# Editing a minibinder against a HicA family toxin

The target was an addiction module toxin of the HicA family, from Micromonosporaceae.

Target sequence: MRRTDLIKKIHHAAVRAGTTFVLVREGGSHSIFRCGGQCIVVPRHREISEMTARGIMRDLDAVLGKDWWK

Starting minibinder, 93 residues: MNLTKRQARRLRRAILGRLDETVDAFEGAKRPNERVLRMRRDLNRMALRMLGKAAAVESGRAPVDARRFLREYRRYVRSLRRFLAAVREADAQ

All structures and effects described here came from computation, and none was measured in an experiment.

1. Glu27Ile, in the binder's first helix, was predicted to be severely damaging. The glutamate had rested against the target's Pro43, His45 and Thr52, with hydrogen bonds to Thr52 and the backbone of Ser49. With isoleucine, the binder could not be placed reliably on the target. A hydrocarbon side chain cannot accept hydrogen bonds, which probably accounted for the loss.

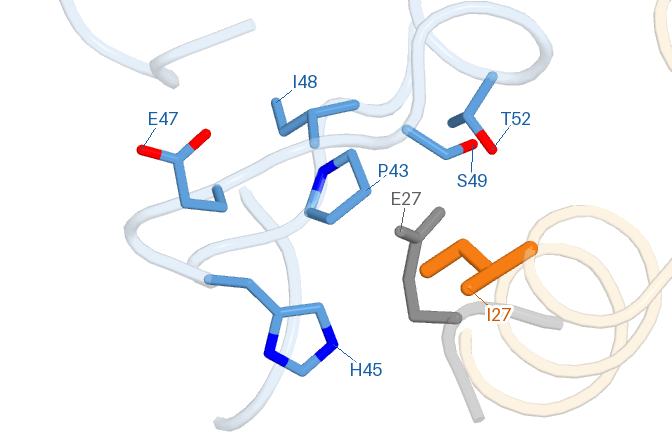
Glu27Ile near target Pro43, His45, Ser49 and Thr52, with the old side chain in gray, the new one in orange and target residues in blue. Throughout, dashed lines are the polar contacts of just the one model drawn; a bond that most other predictions lack is treated as absent in the text.

2. With Glu27Ser at the same position, computed binding went down. Serine formed a hydrogen bond to the target's His45 but gave up the glutamate's other contacts, and binder Phe26 came away from target Met51. Polarity alone seemed insufficient without the reach of the longer side chain.

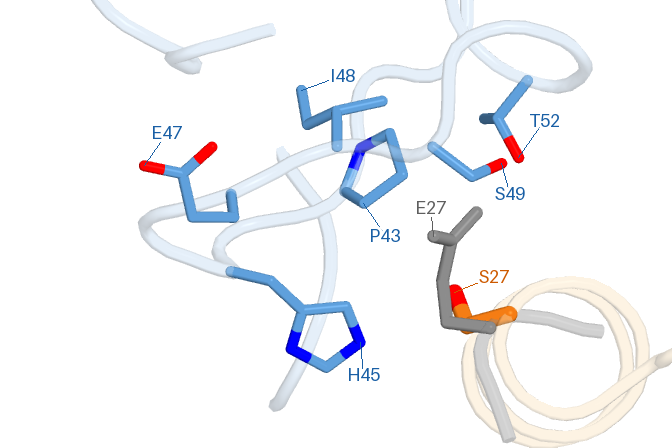
Glu27Ser beside target Pro43, His45, Ser49 and Thr52.

3. Asp20Gln, also in the first helix, was computed to be highly unfavorable. The aspartate had nestled against the target's Gly28 and Ser29, hydrogen bonding to their backbone and to neighboring His30. The variant had no dependable binding position. Glutamine is longer and uncharged, so it may have been a poor match for a loop suited to a short carboxylate.

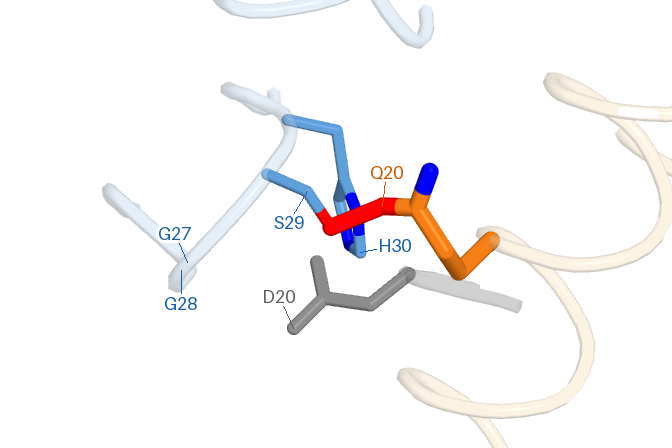
Asp20Gln with target Gly27, Gly28, Ser29 and His30.

4. Leu37Ile and Met39Gln were made together in the second helix, and the modelled interface improved greatly. Residue 37 lay against the target's Met51 both before and after, while residue 39 had no lasting target contact in either form. Isoleucine's branching may have fitted the methionine better, or glutamine may have suited the binder's own surface, but the contacts did not explain the gain or assign it to either edit. This variant replaced the starting design as the parent sequence.

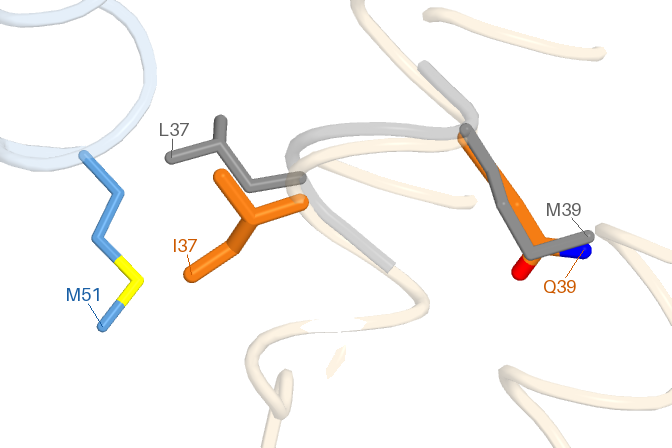
Leu37Ile and Met39Gln, shown with target Met51.

5. Leu19Gln with Phe26His, both in the first helix, was expected to hurt badly. In the parent sequence, Leu19 leaned on the target's His30 and Val41, and Phe26 covered target Met51 and Thr52. No trustworthy complex emerged for the variant. Both edits put polar groups where hydrophobic side chains had met the target, and either could have been responsible.

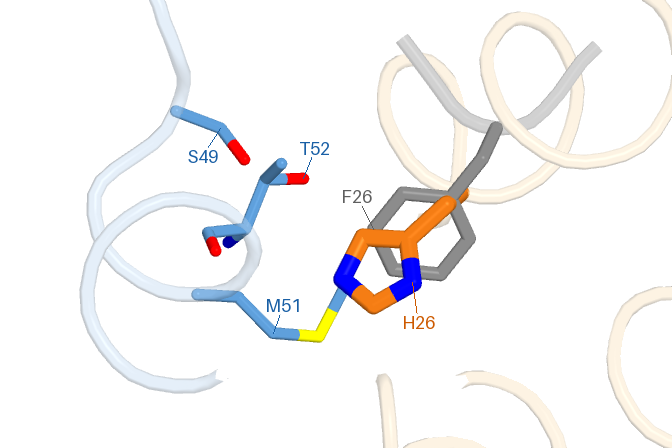
Phe26His next to target Ser49, Met51 and Thr52.

6. When Asp20Ser was combined with Asn44Leu in the second helix, the modelled interface deteriorated sharply. Asp20 had held the target's Gly28 to His30 segment, and Asn44 had sat against target Val41. After the edits, the binder's placement was uncertain. Losing the aspartate was a plausible cause, given Asp20Gln, although the leucine's share could not be separated.

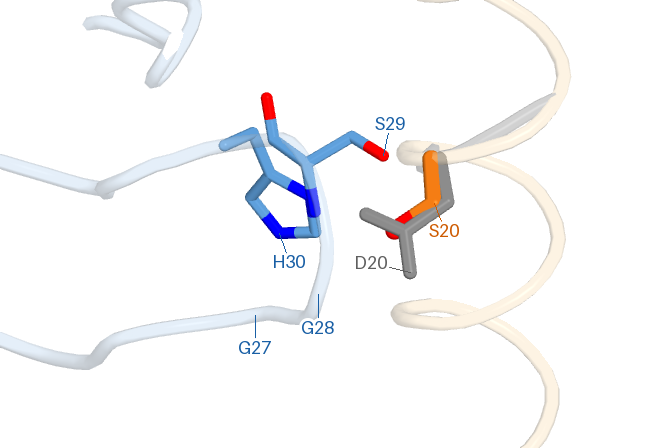
Asp20Ser near target Gly28, Ser29 and His30, with the variant superimposed on the parent's pose.

7. Arg41Gln, in the second helix, was computed to be unfavorable. The arginine had only grazed the target's Asp59, and the glutamine just brushed target Gly55. Opposite charges attract even without close packing, so removing the positive charge may have cost more than the faint contact suggested.

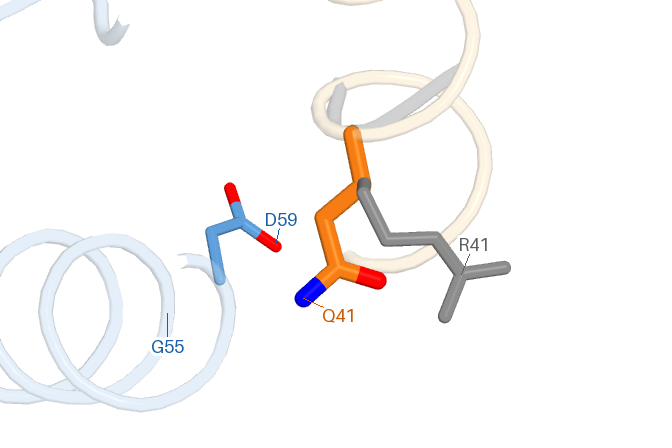
Arg41Gln with target Gly55 and Asp59.

8. Computed binding went down steeply with Phe26Asp. The ring's packing against target Met51 and Thr52 gave way to a hydrogen bond with Thr52. Binder Arg41 settled against target Asp59, but binder Glu27 lost its hydrogen bonds to target Ser49 and Thr52. The edit appeared both to remove hydrophobic cover and to disturb the neighboring glutamate, perhaps by placing a like charge beside it.

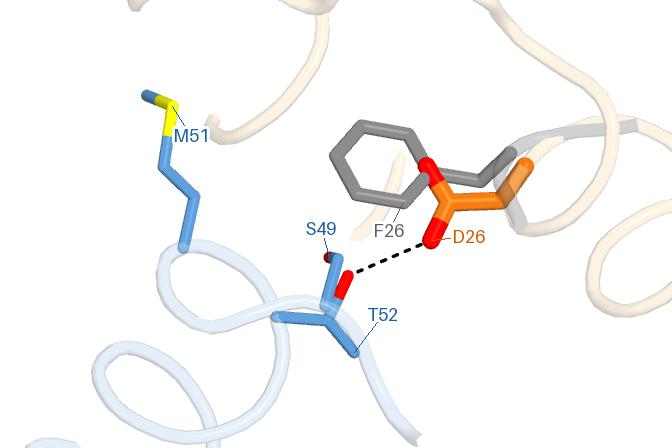
Phe26Asp alongside target Ser49, Met51 and Thr52.

9. Leu48Phe, in the second helix, was predicted to be damaging. Leucine had rested on a hydrophobic patch formed by Ile32, Cys39 and Val41 on the target's strands. Phenylalanine kept those partners and also reached Ile40, so lost contacts could not explain the result. The larger, rigid ring may have fitted the patch less comfortably.

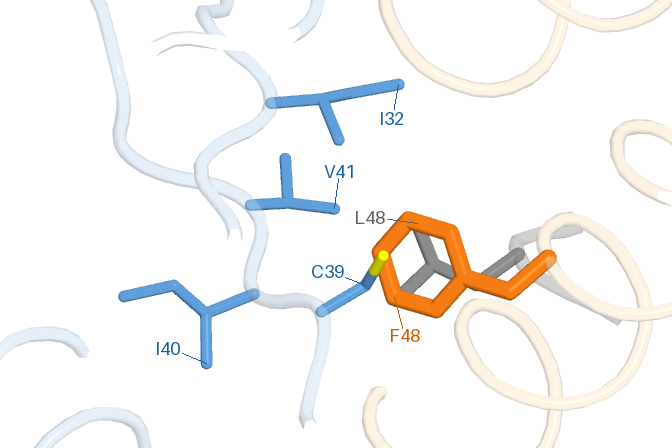
Leu48Phe against target Ile32, Cys39, Ile40 and Val41.

10. The first-helix pair Asp20Leu and Val23Leu was computed to be strongly unfavorable. Val23 had touched the target's Ser29 and Pro43, close to where Asp20 made its hydrogen bonds, and the variant found no convincing position on the target. Leucine could not reproduce the aspartate's bonds, and extra bulk at position 23 may have added crowding, but neither edit was tested alone.

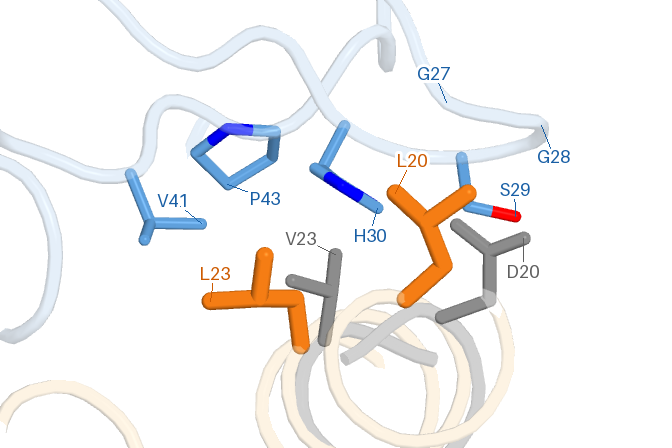
Asp20Leu and Val23Leu near target Gly28, Ser29, His30 and Pro43, with the variant overlaid on the parent's pose.

11. With Phe26Asn and Asn44Thr, the modelled interface deteriorated greatly. Threonine preserved the contact with target Val41, whereas Asn26 traded packing on target Met51 and Thr52 for a hydrogen bond to Thr52. Binder Arg40 also came against Thr52, and binder Glu27 lost its bond to the side chain of target Ser49. The resemblance to Phe26Asp pointed toward loss of the ring, without excluding a role for the threonine.

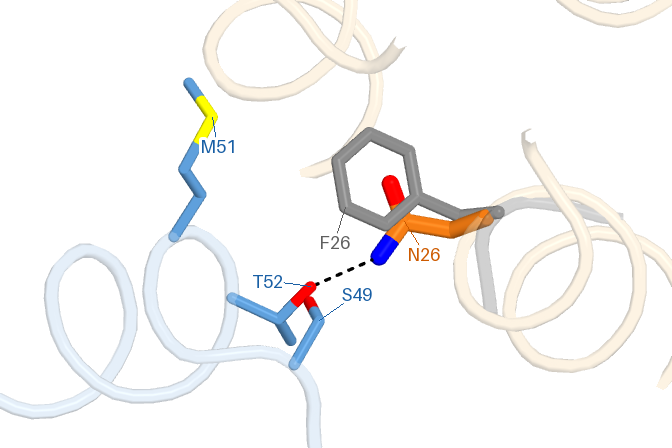
Phe26Asn with target Ser49, Met51 and Thr52.

12. Ala55Gly, in the second helix, was predicted to be tolerated, with essentially no change. Neither residue made a persistent contact with the target. Glycine tends to loosen helices, but no such penalty was apparent here. The edit was not kept.

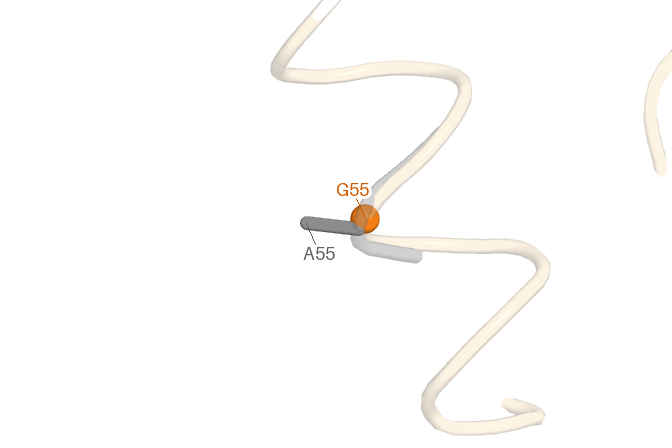
Ala55Gly, with no target residue near enough to be drawn.

13. Leu16Ser, in the first helix, was predicted to be advantageous. Leucine had pressed against the target's Arg25 and His30, while serine only skimmed Gly27 and His30. Reduced contact did not in itself explain a gain. One possibility was that a small polar residue suited this polar edge of the target better than a bulky hydrophobic one. The variant became the parent sequence.

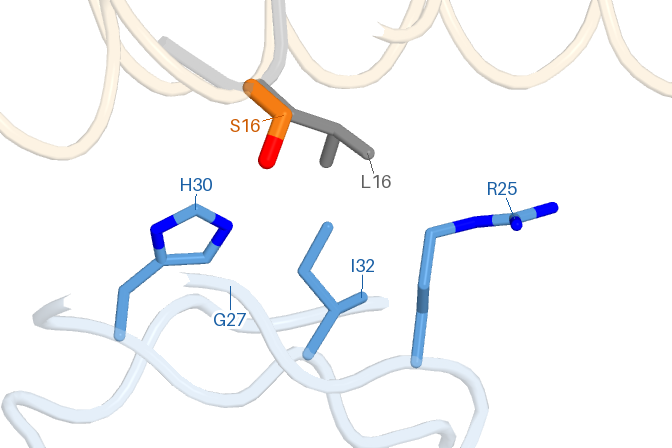
Leu16Ser among target Arg25, Gly27, His30 and Ile32.

14. Leu51Ile in the second helix and Tyr76Phe in the third left computed binding about level. Isoleucine settled against the target's Ile32, which leucine had scarcely reached, and residue 76 had no steady partner on the target either way. Binder Leu48 gained contact with target Ile40, while binder Val23 lost contact with target Ser29. These shifts may have offset each other, and neither edit was carried forward.

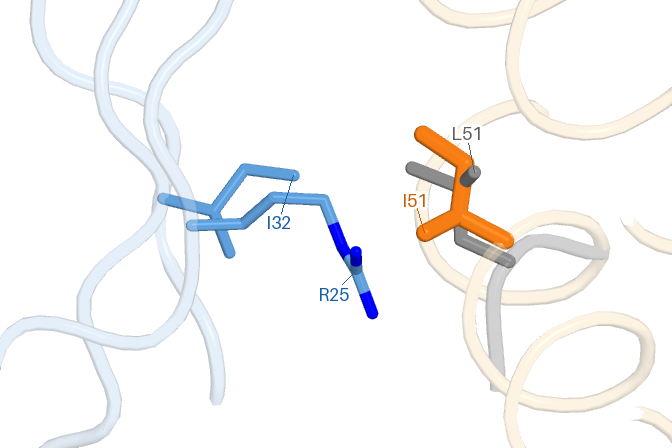
Leu51Ile beside target Arg25 and Ile32.

15. Ser16His together with Leu48Ile was expected to hurt. Histidine restored packing against the target's Arg25 and His30 and added a hydrogen bond to His30. Ile48 kept target Cys39 and Val41 but lost Ile32, and binder Leu19 parted from target Val41. Renewed bulk at position 16 or thinner coverage of the hydrophobic patch could each have contributed.

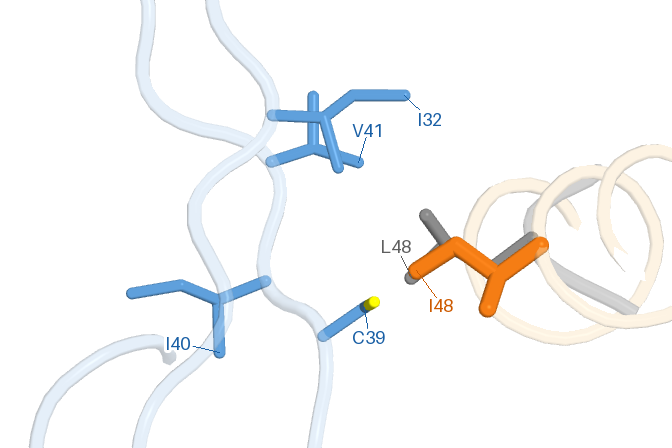
Leu48Ile with target Ile32, Cys39, Ile40 and Val41.

16. Thr22Val in the first helix, paired with Ala55Gly, was computed to be roughly neutral. Neither position engaged the target consistently before or after. Valine is close to threonine in size and shape, which probably made it easy to accommodate. The parent sequence stayed as it was.

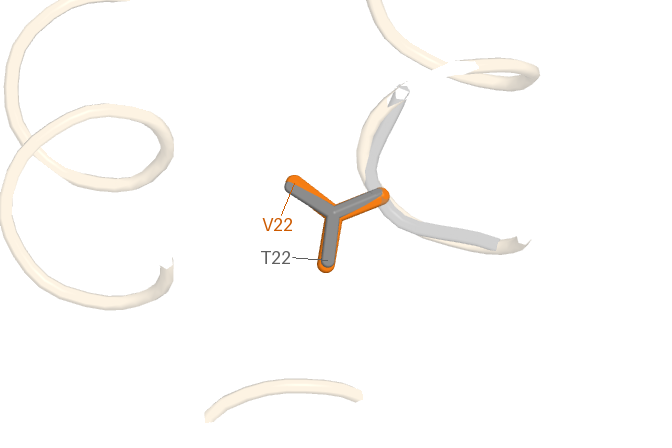
Thr22Val, with no target residue close enough to appear.

The best design carried Leu16Ser, Leu37Ile and Met39Gln. Its interface was modelled with confidence and was predicted to be far more favorable than that of the starting design.

Final sequence: MNLTKRQARRLRRAISGRLDETVDAFEGAKRPNERVIRQRRDLNRMALRMLGKAAAVESGRAPVDARRFLREYRRYVRSLRRFLAAVREADAQ

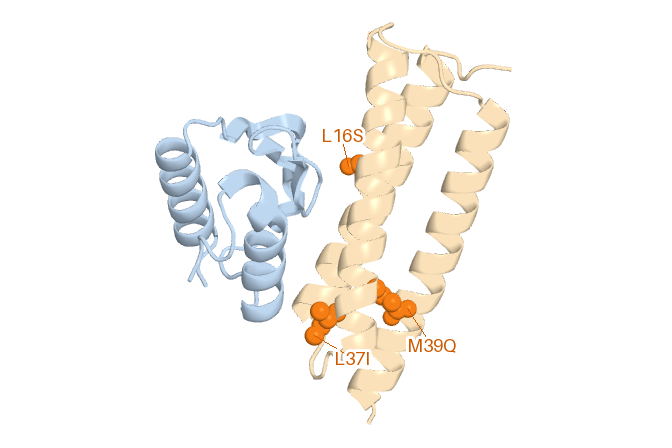
The whole final complex, with the target in pale blue, the binder in pale orange and the side chains changed by Leu16Ser, Leu37Ile and Met39Gln as orange spheres.

For this target, the predictions favored acidic anchors on the binder's first helix. The short Asp20 bonded to the target's Gly28 to His30 segment, and the longer Glu27 reached target Ser49 and Thr52. Between them, binder Val23 and Asp24 also met target Ser29, though neither was tested on its own. On the second helix, a positive charge was favored at Arg41, which formed a salt bridge with target Asp59 in the final model.

The predictions also favored well-fitted hydrophobic cover. The target's Met51 was met by binder Phe26, Pro32 and Ile37, the last favored as part of a pair with Gln39. On the target's Ile32, Cys39 and Val41, leucine did best of the residues tried at binder position 48, with binder Leu19 and Asn44 also resting on Val41. At binder position 16, a small polar serine was preferred.

The predictions argued against replacing either acidic anchor, making position 26 polar, neutralizing Arg41 or enlarging Leu48. They also cautioned against judging an edit by its new contacts alone, since several variants gained a hydrogen bond or a packing partner while computed binding went down.